Substitutions in an antibody Fv against a bacterial carrier domain-containing protein

Target: MNNIETKCVQLFSKIMGVPAKSIGDHSSPDTIEEWDSLLHVELIANLEKTFSIQISPEEGIELEDFKSIVSIVENKLH

Starting Fv, numbered sequentially along each chain: VH: QVQLVQSGAEVKKPGASVKVSCKASGYTFTDFYIHWVRQAPGQGLEWIGEFIPRRSGANYNEKFKSKATMTVDTSTNTAYMELSSLRSEDTAVYYCASIGRPRIYRDSGYWGQGTLVTVSS VL: DIQMTQSPSSLSASVGDRVTITCSASSSVRYLYWYQQKPGKAPKLLIYDTSNLASGVPSRFSGSGSGTDYTFTISSLQPEDIATYYCQQQRILFATFGQGTKVEIK

A model of the two together, with the target as the first chain:
């Protein structure tokens, strides 16, 4: 697990209130009961702050699994 | 028996505000999200947004962010939506609904009877 | 935003006919629902999660599809099925309804 992915796991675990070990590439609203619209907005804001990146509203709508969250952060930092 | 009962019809002038109520009974209020949907005369359904009682917060359709304000009174199990700066195109029936979520209550759909808001000079 | 386009916008069929309504999304949707709305009444949920019947809904109603293309079927139209039918998509941050399909009996 690379540094970016490790930070994403830690942030996701803190915001969603789930154990870091339970987070995988296919973690989604179907597998995480706590993942609702309000925590989604909080997650996006915290990703922007943690990585000093900008995620547009349109991009944020598409981030509905953990793999896509890691991918957008990686893409924004290149 | 789950029931969502809405406040009565309103007639307003342009520029006024209106507050629609939606009283829930027959289920645990914080287990469901309250959605608001409008339907202009002869038109389809339009999603306004959702309120999440457990988090005391709302998520709005961008179109309605400056128009609608959603709140809840958990002591009375009542949801509210206030519409500001009313215009004639805001004339519609406004519904509250507990629309199913994918993981929790996905097969549940309870709707209020609707509240007609008429905006005319 | 994800736009939902229903087809046809209206139809007229006989009792016992098979009725098919389509819903096409401008991009891939995650969750899709079908609602029935009778005149002067609130919408009623019929199908959740593409193909699952809501509680108490007759088995003549069905749904299918994936990605951007979804189908709603009434296998044998009944007089009480006169209504407008709506598809709805749901993402975490927003929901969108189709424009509706009015079903009438000849």
């Amino acid at each position: 697990m690379n540094n970016i992915e490790t930070k994403c796991v830690q942030l996701f675990s803190k915001i969603m209130g789930v154990p870091a070990k339970s987070i995988g590439d296919h973690s989604s609203p179907d597998t995480i009961e706590e993942w609702d619209s309000l925590l989604h907005v909080e997650l996006i804001a915290n990703l922007e702050k943690t990585f000093s990146i900008q995620i547009s509203p349109e991009e944020g709508i598409e981030l509905e699994d953990f793999k896509s969250i890691v991918s957008i952060v990686e893409n924004k930092l290149h | 028996q789950v029931q969502l009962v809405q406040s009565g019809a309103e007639v307003k002038k342009p520029g006024a505000s209106v507050k629609v109520s939606c009283k829930a009974s027959g289920y645990t209020f914080t287990d469901f999200y309250i959605h608001w949907v409008r339907q202009a005369p002869g038109q389809g359904l339009e999603w306004i947004g959702e309120f999440i009682p457990r988090r005391s917060g709302a998520n709005y359709n961008e179109k309605f962010k400056s128009k609608a304000t959603m709140t809840v009174d958990t002591s009375t199990n009542t949801a509210y939506m206030e519409l500001s700066s009313l215009r004639s195109e805001d004339t519609a029936v406004y519904y509250c609904a507990s629309i199913g979520r994918p993981r929790i209550y996905r097969d549940s759909g309870y709707w209020g009877q609707g509240t007609l808001v008429t905006v005319s000079s | 935003d994800i736009q939902m386009t229903q087809s046809p916008s209206s139809l007229s069929a006989s009792v016992g006919d098979r009725v098919t309504i389509t819903c096409s999304a401008s991009s891939s949707v995650r969750y899709l629902y079908w609602y029935q709305q009778k005149p002067g009444k609130a919408p009623k949920l019929l199908i959740y999660d593409t193909s699952n019947l809501a509680s108490g809904v007759p088995s003549r109603f069905s749904g299918s599809g994936s990605g951007t293309d979804y189908t709603f079927t009434i296998s044998s139209l009944q007089p009480e099925d006169i209504a407008t039918y709506y598809c709805q998509q749901q993402r975490i941050l927003f929901a969108t309804f189709g424009q509706g399909t009015k079903v009438e009996i000849k």

All structures and binding outcomes here are computed predictions, not measurements.

1. Against the template (the best design so far, initially the starting Fv), does heavy-chain G57L with light-chain R30E and I92S bind tighter, looser or the same? Result: Far looser, by prediction. The mutant cannot be placed reliably on the target. In the template, heavy-chain G57 grazes target L38, light-chain R30 forms salt bridges with target D30 and E64, and light-chain I92 nestles among target P29, W35, D36, H40 and E64. Charge reversal and lost hydrophobic contact are both plausible causes.

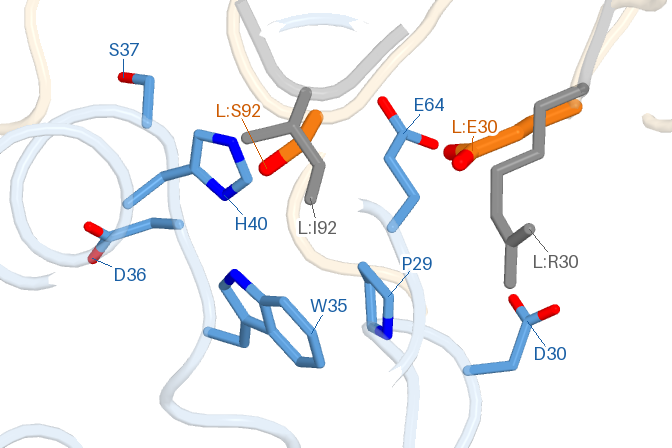
Light-chain I92S and R30E on the template's pose near target P29, D30, W35, H40 and E64, with old side chains gray, new ones orange and target residues blue. These views use one predicted model apiece and draw its polar contacts as dashes; a bond that most other predictions lack is treated as absent in the text.

2. Does heavy-chain A58Y with light-chain L93Y at least match the template? Result: No, it is predicted to fall far short. No dependable binding geometry emerges. Heavy-chain A58 only brushes target L38, while light-chain L93 in CDR-L3 lies against target S37, H40 and I61. Either tyrosine may be too bulky.

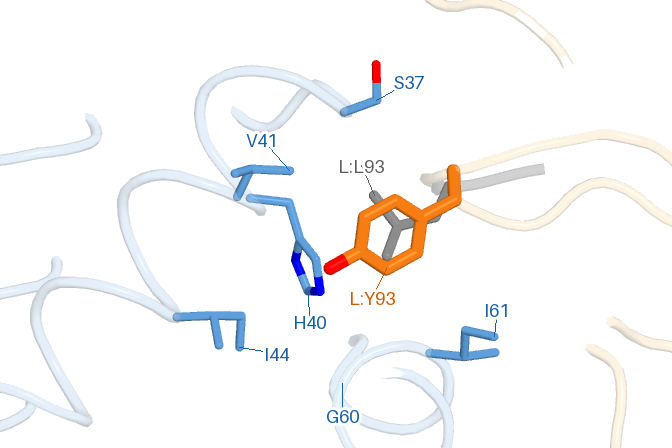
Light-chain L93Y with target S37, H40 and I61.

3. Is heavy-chain N59D a weaker or stronger partner? Result: Weaker, the model suggests. Both side chains touch target S37 from CDR-H2, so contacts do not explain the loss. Added negative charge may be unwelcome against so acidic a surface.

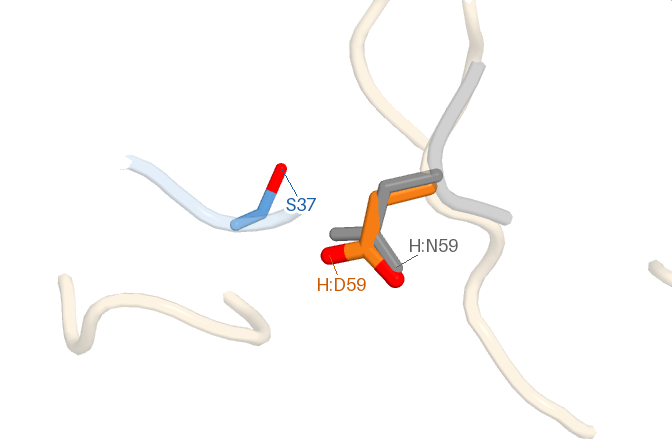
Heavy-chain N59D with target S37.

4. Does the binder bind better with light-chain I92F? Result: No, worse in the prediction. The ring keeps target P29, W35, D36 and H40 and adds S37, but loses both the contact and the backbone hydrogen bond with E64. Light-chain L93 also leaves target S37 and H40, and heavy-chain N59 leaves S37, suggesting that the ring displaces its surroundings.

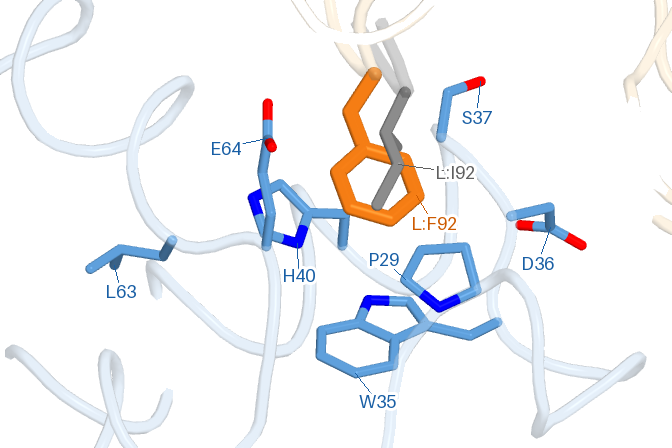
Light-chain I92F with target P29, W35, S37, H40 and E64.

5. Does heavy-chain G57F with light-chain I92L enhance binding? Result: Yes, computed binding improves, and this mutant becomes the template. Heavy-chain F57 covers target S37 and L38, which glycine scarcely reached, while heavy-chain I52 gives up L38. Light-chain L92 retains all of isoleucine's contacts, including the backbone bond to target E64, though light-chain R91 loses its hydrogen bond to the target I61 backbone. Added coverage or a better-fitting aliphatic shape could explain the gain.

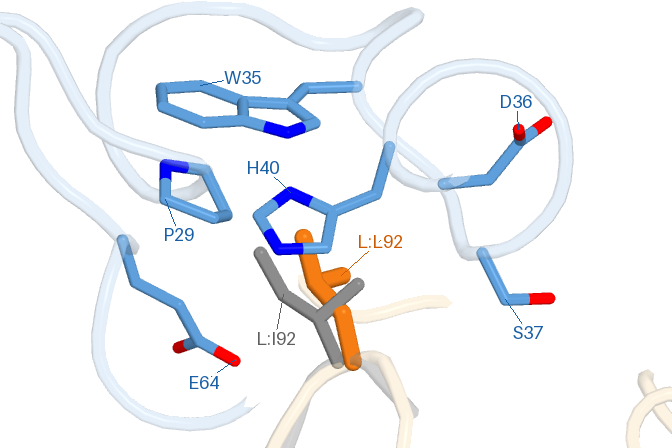
Light-chain I92L with target P29, W35, D36, H40 and E64.

6. Does heavy-chain S108T with light-chain Y31R and Q90R give the target a stronger partner? Result: Yes, a stronger predicted partner, and all three substitutions carry forward. In CDR-L1, Y31 hydrogen-bonded to target D30, whereas R31 forms salt bridges with D30 and E64. Light-chain R30 gains a bridge to target D65 and light-chain R91 a bond to the E62 backbone, while bridges from R91 to target E64 and heavy-chain R106 to target D30 disappear. Heavy-chain T108 and light-chain R90 make no lasting target contact. Charge complementarity is a plausible explanation, but no substitution is tested alone.

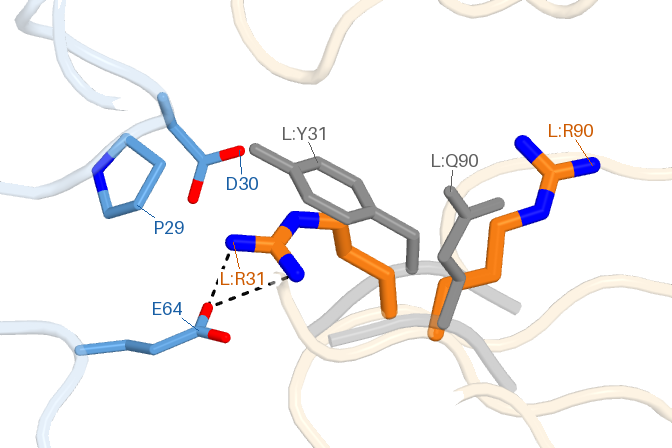
Light-chain Y31R and Q90R with target P29, D30 and E64.

7. What is the verdict on light-chain R30K: tighter, looser or the same? Result: About the same, by prediction, so R30 stays. Arginine bridges target D30 and D65 and bonds to the E64 backbone; lysine keeps only the D65 bridge. Positive charge may matter more here than the extra contacts.

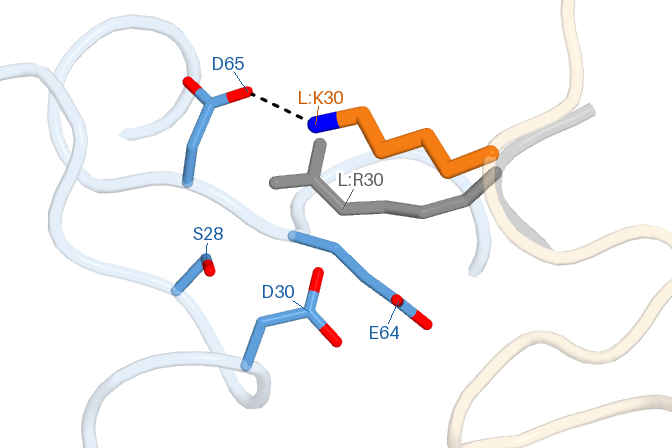
Light-chain R30K with target D30, E64 and D65.

8. Is heavy-chain R106I with light-chain L92Y at least as good as the template? Result: No, its modelled binding is much poorer. Heavy-chain R106 had only marginal contact with target D30, and isoleucine has none that persists. Light-chain Y92 hydrogen-bonds to target D30 but abandons W35, D36, H40 and the backbone bond to E64. As with phenylalanine, a ring seems to fit poorly, though the lost arginine charge may contribute.

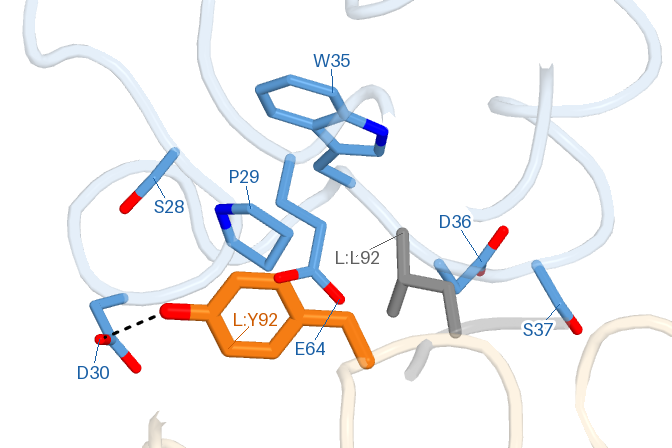
Light-chain L92Y with target P29, D30, W35, D36 and E64.

9. Do light-chain R91V and L92P make a weaker or stronger partner? Result: Much weaker, the model indicates. V91 still touches target I61 and E64 but loses E62. P92 keeps target P29, W35 and H40, losing D36 and E64. Proline has no backbone NH to donate and valine has no charge, so both may weaken the hold of CDR-L3.

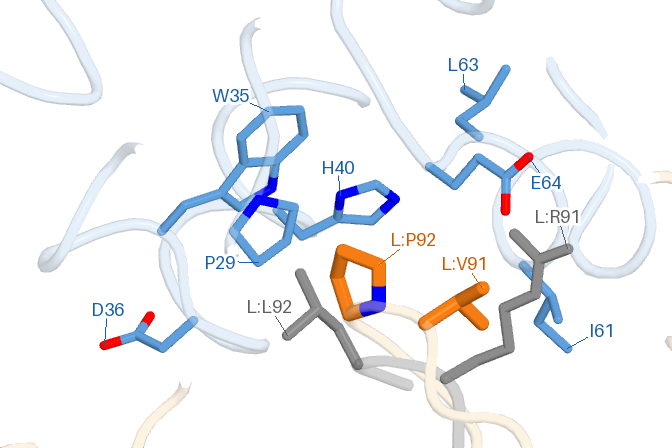
Light-chain L92P and R91V with target P29, W35, H40, I61 and E64.

10. Is binding better with heavy-chain F57G and I104K? Result: No, it is predicted to be about the same, and the template stands. Glycine surrenders the ring's cover of target S37 and L38, but heavy-chain I52 returns to L38 and R106 regains its bridge to target D30. Position 104 only skims target E33 with either side chain. F57 may be dispensable, or the lysine may offset its loss.

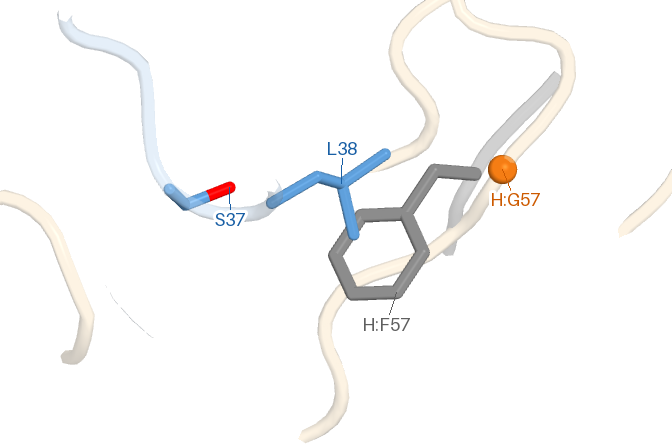
Heavy-chain F57G with target S37 and L38.

11. Does light-chain F94L enhance binding? Result: Yes, predicted binding is enhanced, and the mutant becomes the template. Both residues rest against target I61, so the contacts do not reveal why. The smaller, more flexible leucine may sit more comfortably against that aliphatic side chain.

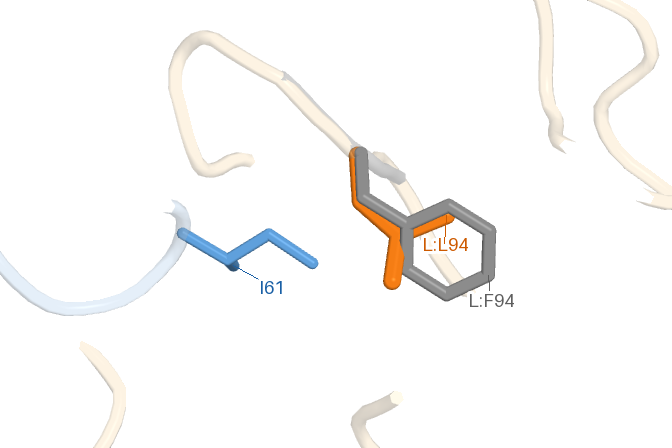
Light-chain F94L with target I61.

12. Does the target gain a stronger partner from heavy-chain R55I and P102Q? Result: No, a far weaker one in the model. R55 in CDR-H2 forms a salt bridge with target D36, bonds to the E34 backbone and lies along L38 and L39. Isoleucine touches only target V41, and Q102 loses proline's contact with target P29. The binder shifts, and heavy-chain F57 leaves target S37 and L38, suggesting that an anchor is gone.

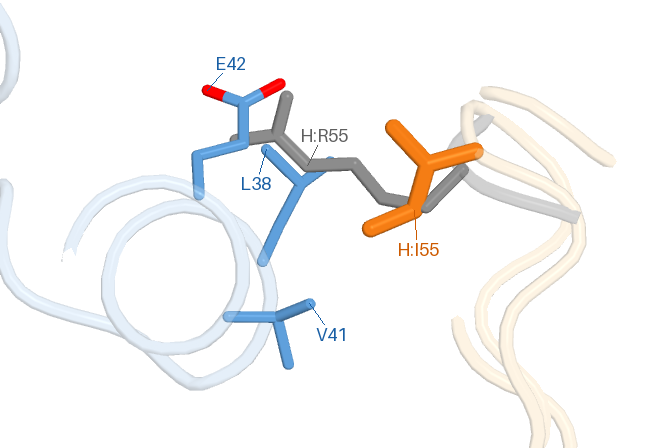
Heavy-chain R55I near target L38, V41 and E42, with the template laid onto the mutant's pose.

13. Is binding tighter, looser or the same with heavy-chain R55N and P102R plus light-chain R91N? Result: Looser, as computed. Heavy-chain N55 retains only target L38. Heavy-chain R102 trades target P29 for a salt bridge to E33, while heavy-chain R101 loses its own bridge there. Light-chain N91 bonds to the backbone of target I61 instead of E62. The new polar contacts apparently cannot replace those of the two lost arginines.

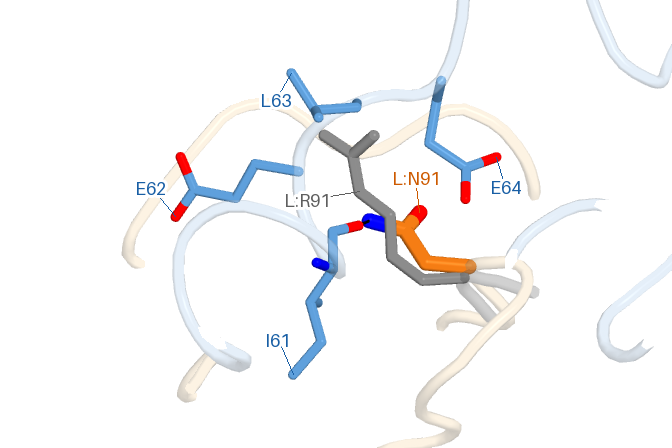
Light-chain R91N with target I61, E62 and E64.

14. Does heavy-chain R55D with F57D clear the bar set by the template? Result: No, it is predicted to miss by a wide margin. The model finds no convincing complex. Aspartates replace the arginine paired with target D36 and the ring over target S37 and L38, so repulsion from target E34 and D36 is a likely cause.

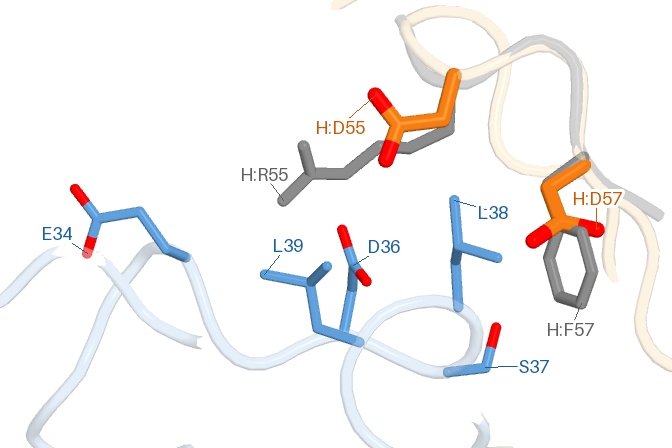
Heavy-chain R55D and F57D on the template's pose near target E34, D36, S37 and L38.

15. Is the mutant with heavy-chain F57L and R103V weaker or stronger? Result: Weaker, it appears from the prediction. L57 keeps target L38 but not S37. In CDR-H3, V103 keeps target D30, T31 and E33 and adds I32, while P102 loses target P29. Since even glycine at 57 was tolerated in mutant 10, removing positive charge beside two target acids is the likelier, though unproven, cause.

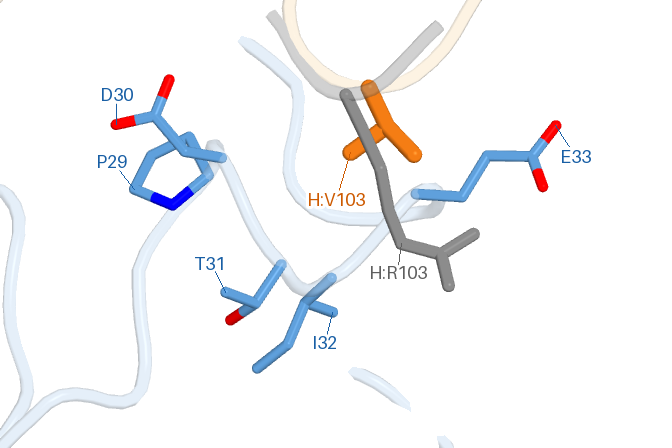
Heavy-chain R103V with target D30, T31, I32 and E33.

16. Does heavy-chain R55F improve binding? Result: No, predicted binding is far worse. The mutant has no trustworthy placement. Phenylalanine could in principle cover target L38 and L39, but cannot reproduce the D36 salt bridge or the E34 backbone bond. This lone substitution shows how much the modelled interface depends on R55.

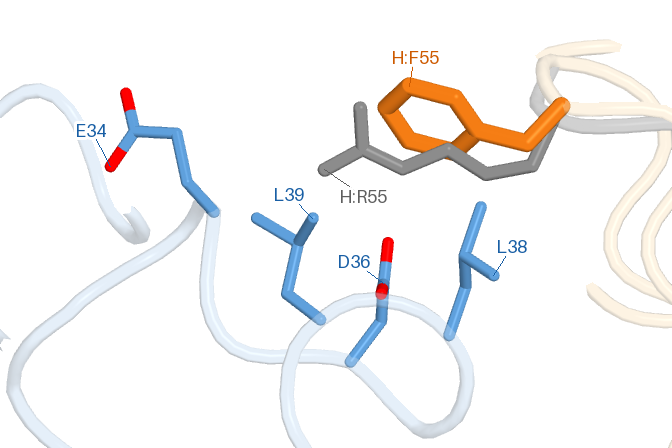
Heavy-chain R55F on the template's pose near target E34, D36, L38 and L39.

17. Is binding enhanced by heavy-chain R55K with light-chain R91G and L94P? Result: No, computed binding is greatly reduced. How the mutant would dock is uncertain. Lysine preserves the charge facing target D36 but lacks arginine's hydrogen-bonding geometry. Glycine removes the side chain that met target I61, E62 and E64, and proline may distort CDR-L3 beside I61. Lysine alone cannot be judged from this.

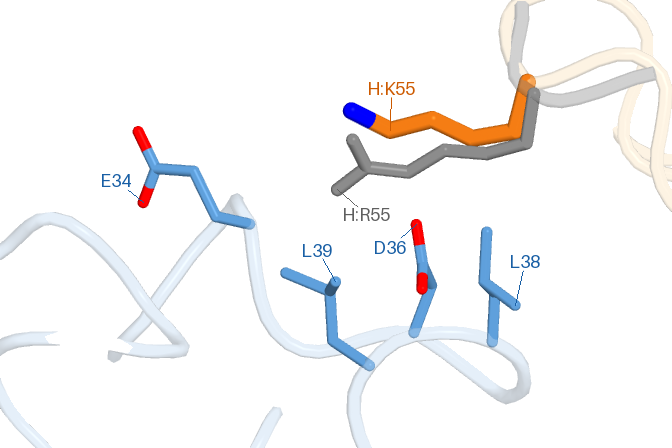
Heavy-chain R55K on the template's pose near target E34, D36, L38 and L39.

18. Does light-chain L92G offer the target a stronger partner? Result: No, a far weaker one is predicted. Of leucine's contacts with target P29, W35, D36, H40 and E64, only a faint touch on P29 remains. Heavy-chain E50 also loses its hydrogen bond to target S37, and light-chain R31 its bridge to target E64. Leucine seems to both fill this site and steady the surrounding interface.

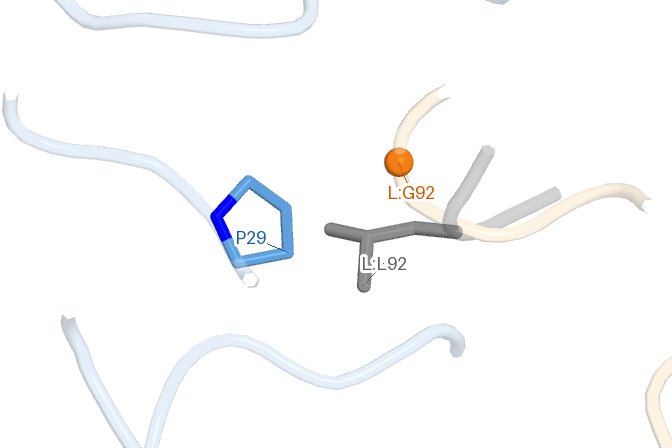
Light-chain L92G near target P29, with the template laid onto the mutant's pose.

The best design overall is mutant 11, carrying heavy-chain G57F and S108T and light-chain Y31R, Q90R, I92L and F94L. It is predicted to bind far better than the starting Fv, with a confidently modelled interface.

Final sequence: VH: QVQLVQSGAEVKKPGASVKVSCKASGYTFTDFYIHWVRQAPGQGLEWIGEFIPRRSFANYNEKFKSKATMTVDTSTNTAYMELSSLRSEDTAVYYCASIGRPRIYRDTGYWGQGTLVTVSS VL: DIQMTQSPSSLSASVGDRVTITCSASSSVRRLYWYQQKPGKAPKLLIYDTSNLASGVPSRFSGSGSGTDYTFTISSLQPEDIATYYCQQRRLLLATFGQGTKVEIK

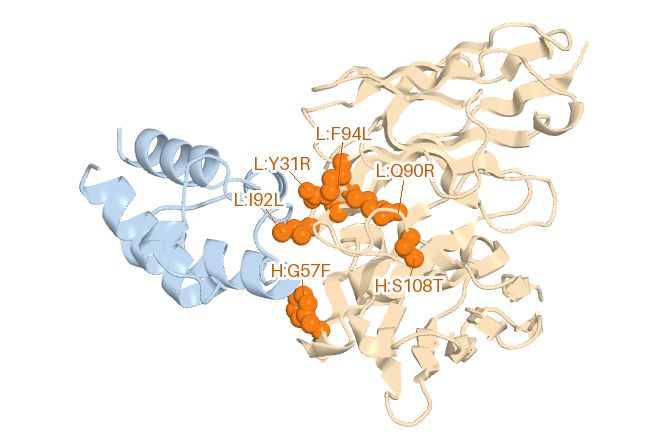
The final complex, with the target pale blue, the binder pale orange and side chains that differ from the start as orange spheres.

For this target, the predictions favor aliphatic contacts surrounded by positive charge. Light-chain 92 does best with leucine, set among target P29, W35, D36, H40 and E64, and leucines at light-chain 93 and 94 cover target I61. Heavy-chain 55 calls for arginine, joining target D36, the E34 backbone, L38 and L39.

Around these, the favored design has arginine or lysine at light-chain 30 and arginines at light-chain 31 and 91 and heavy-chain 101 and 103, facing target D30, E33, E62, E64 and D65. Support for these arginines comes from contacts and combined substitutions, and heavy-chain F57 may be optional. The predictions disfavor aromatic rings or glycine at light-chain 92, replacing heavy-chain R55, and adding acidic side chains at the interface. Mutants that put proline into CDR-L3 also fare poorly, though always alongside other substitutions.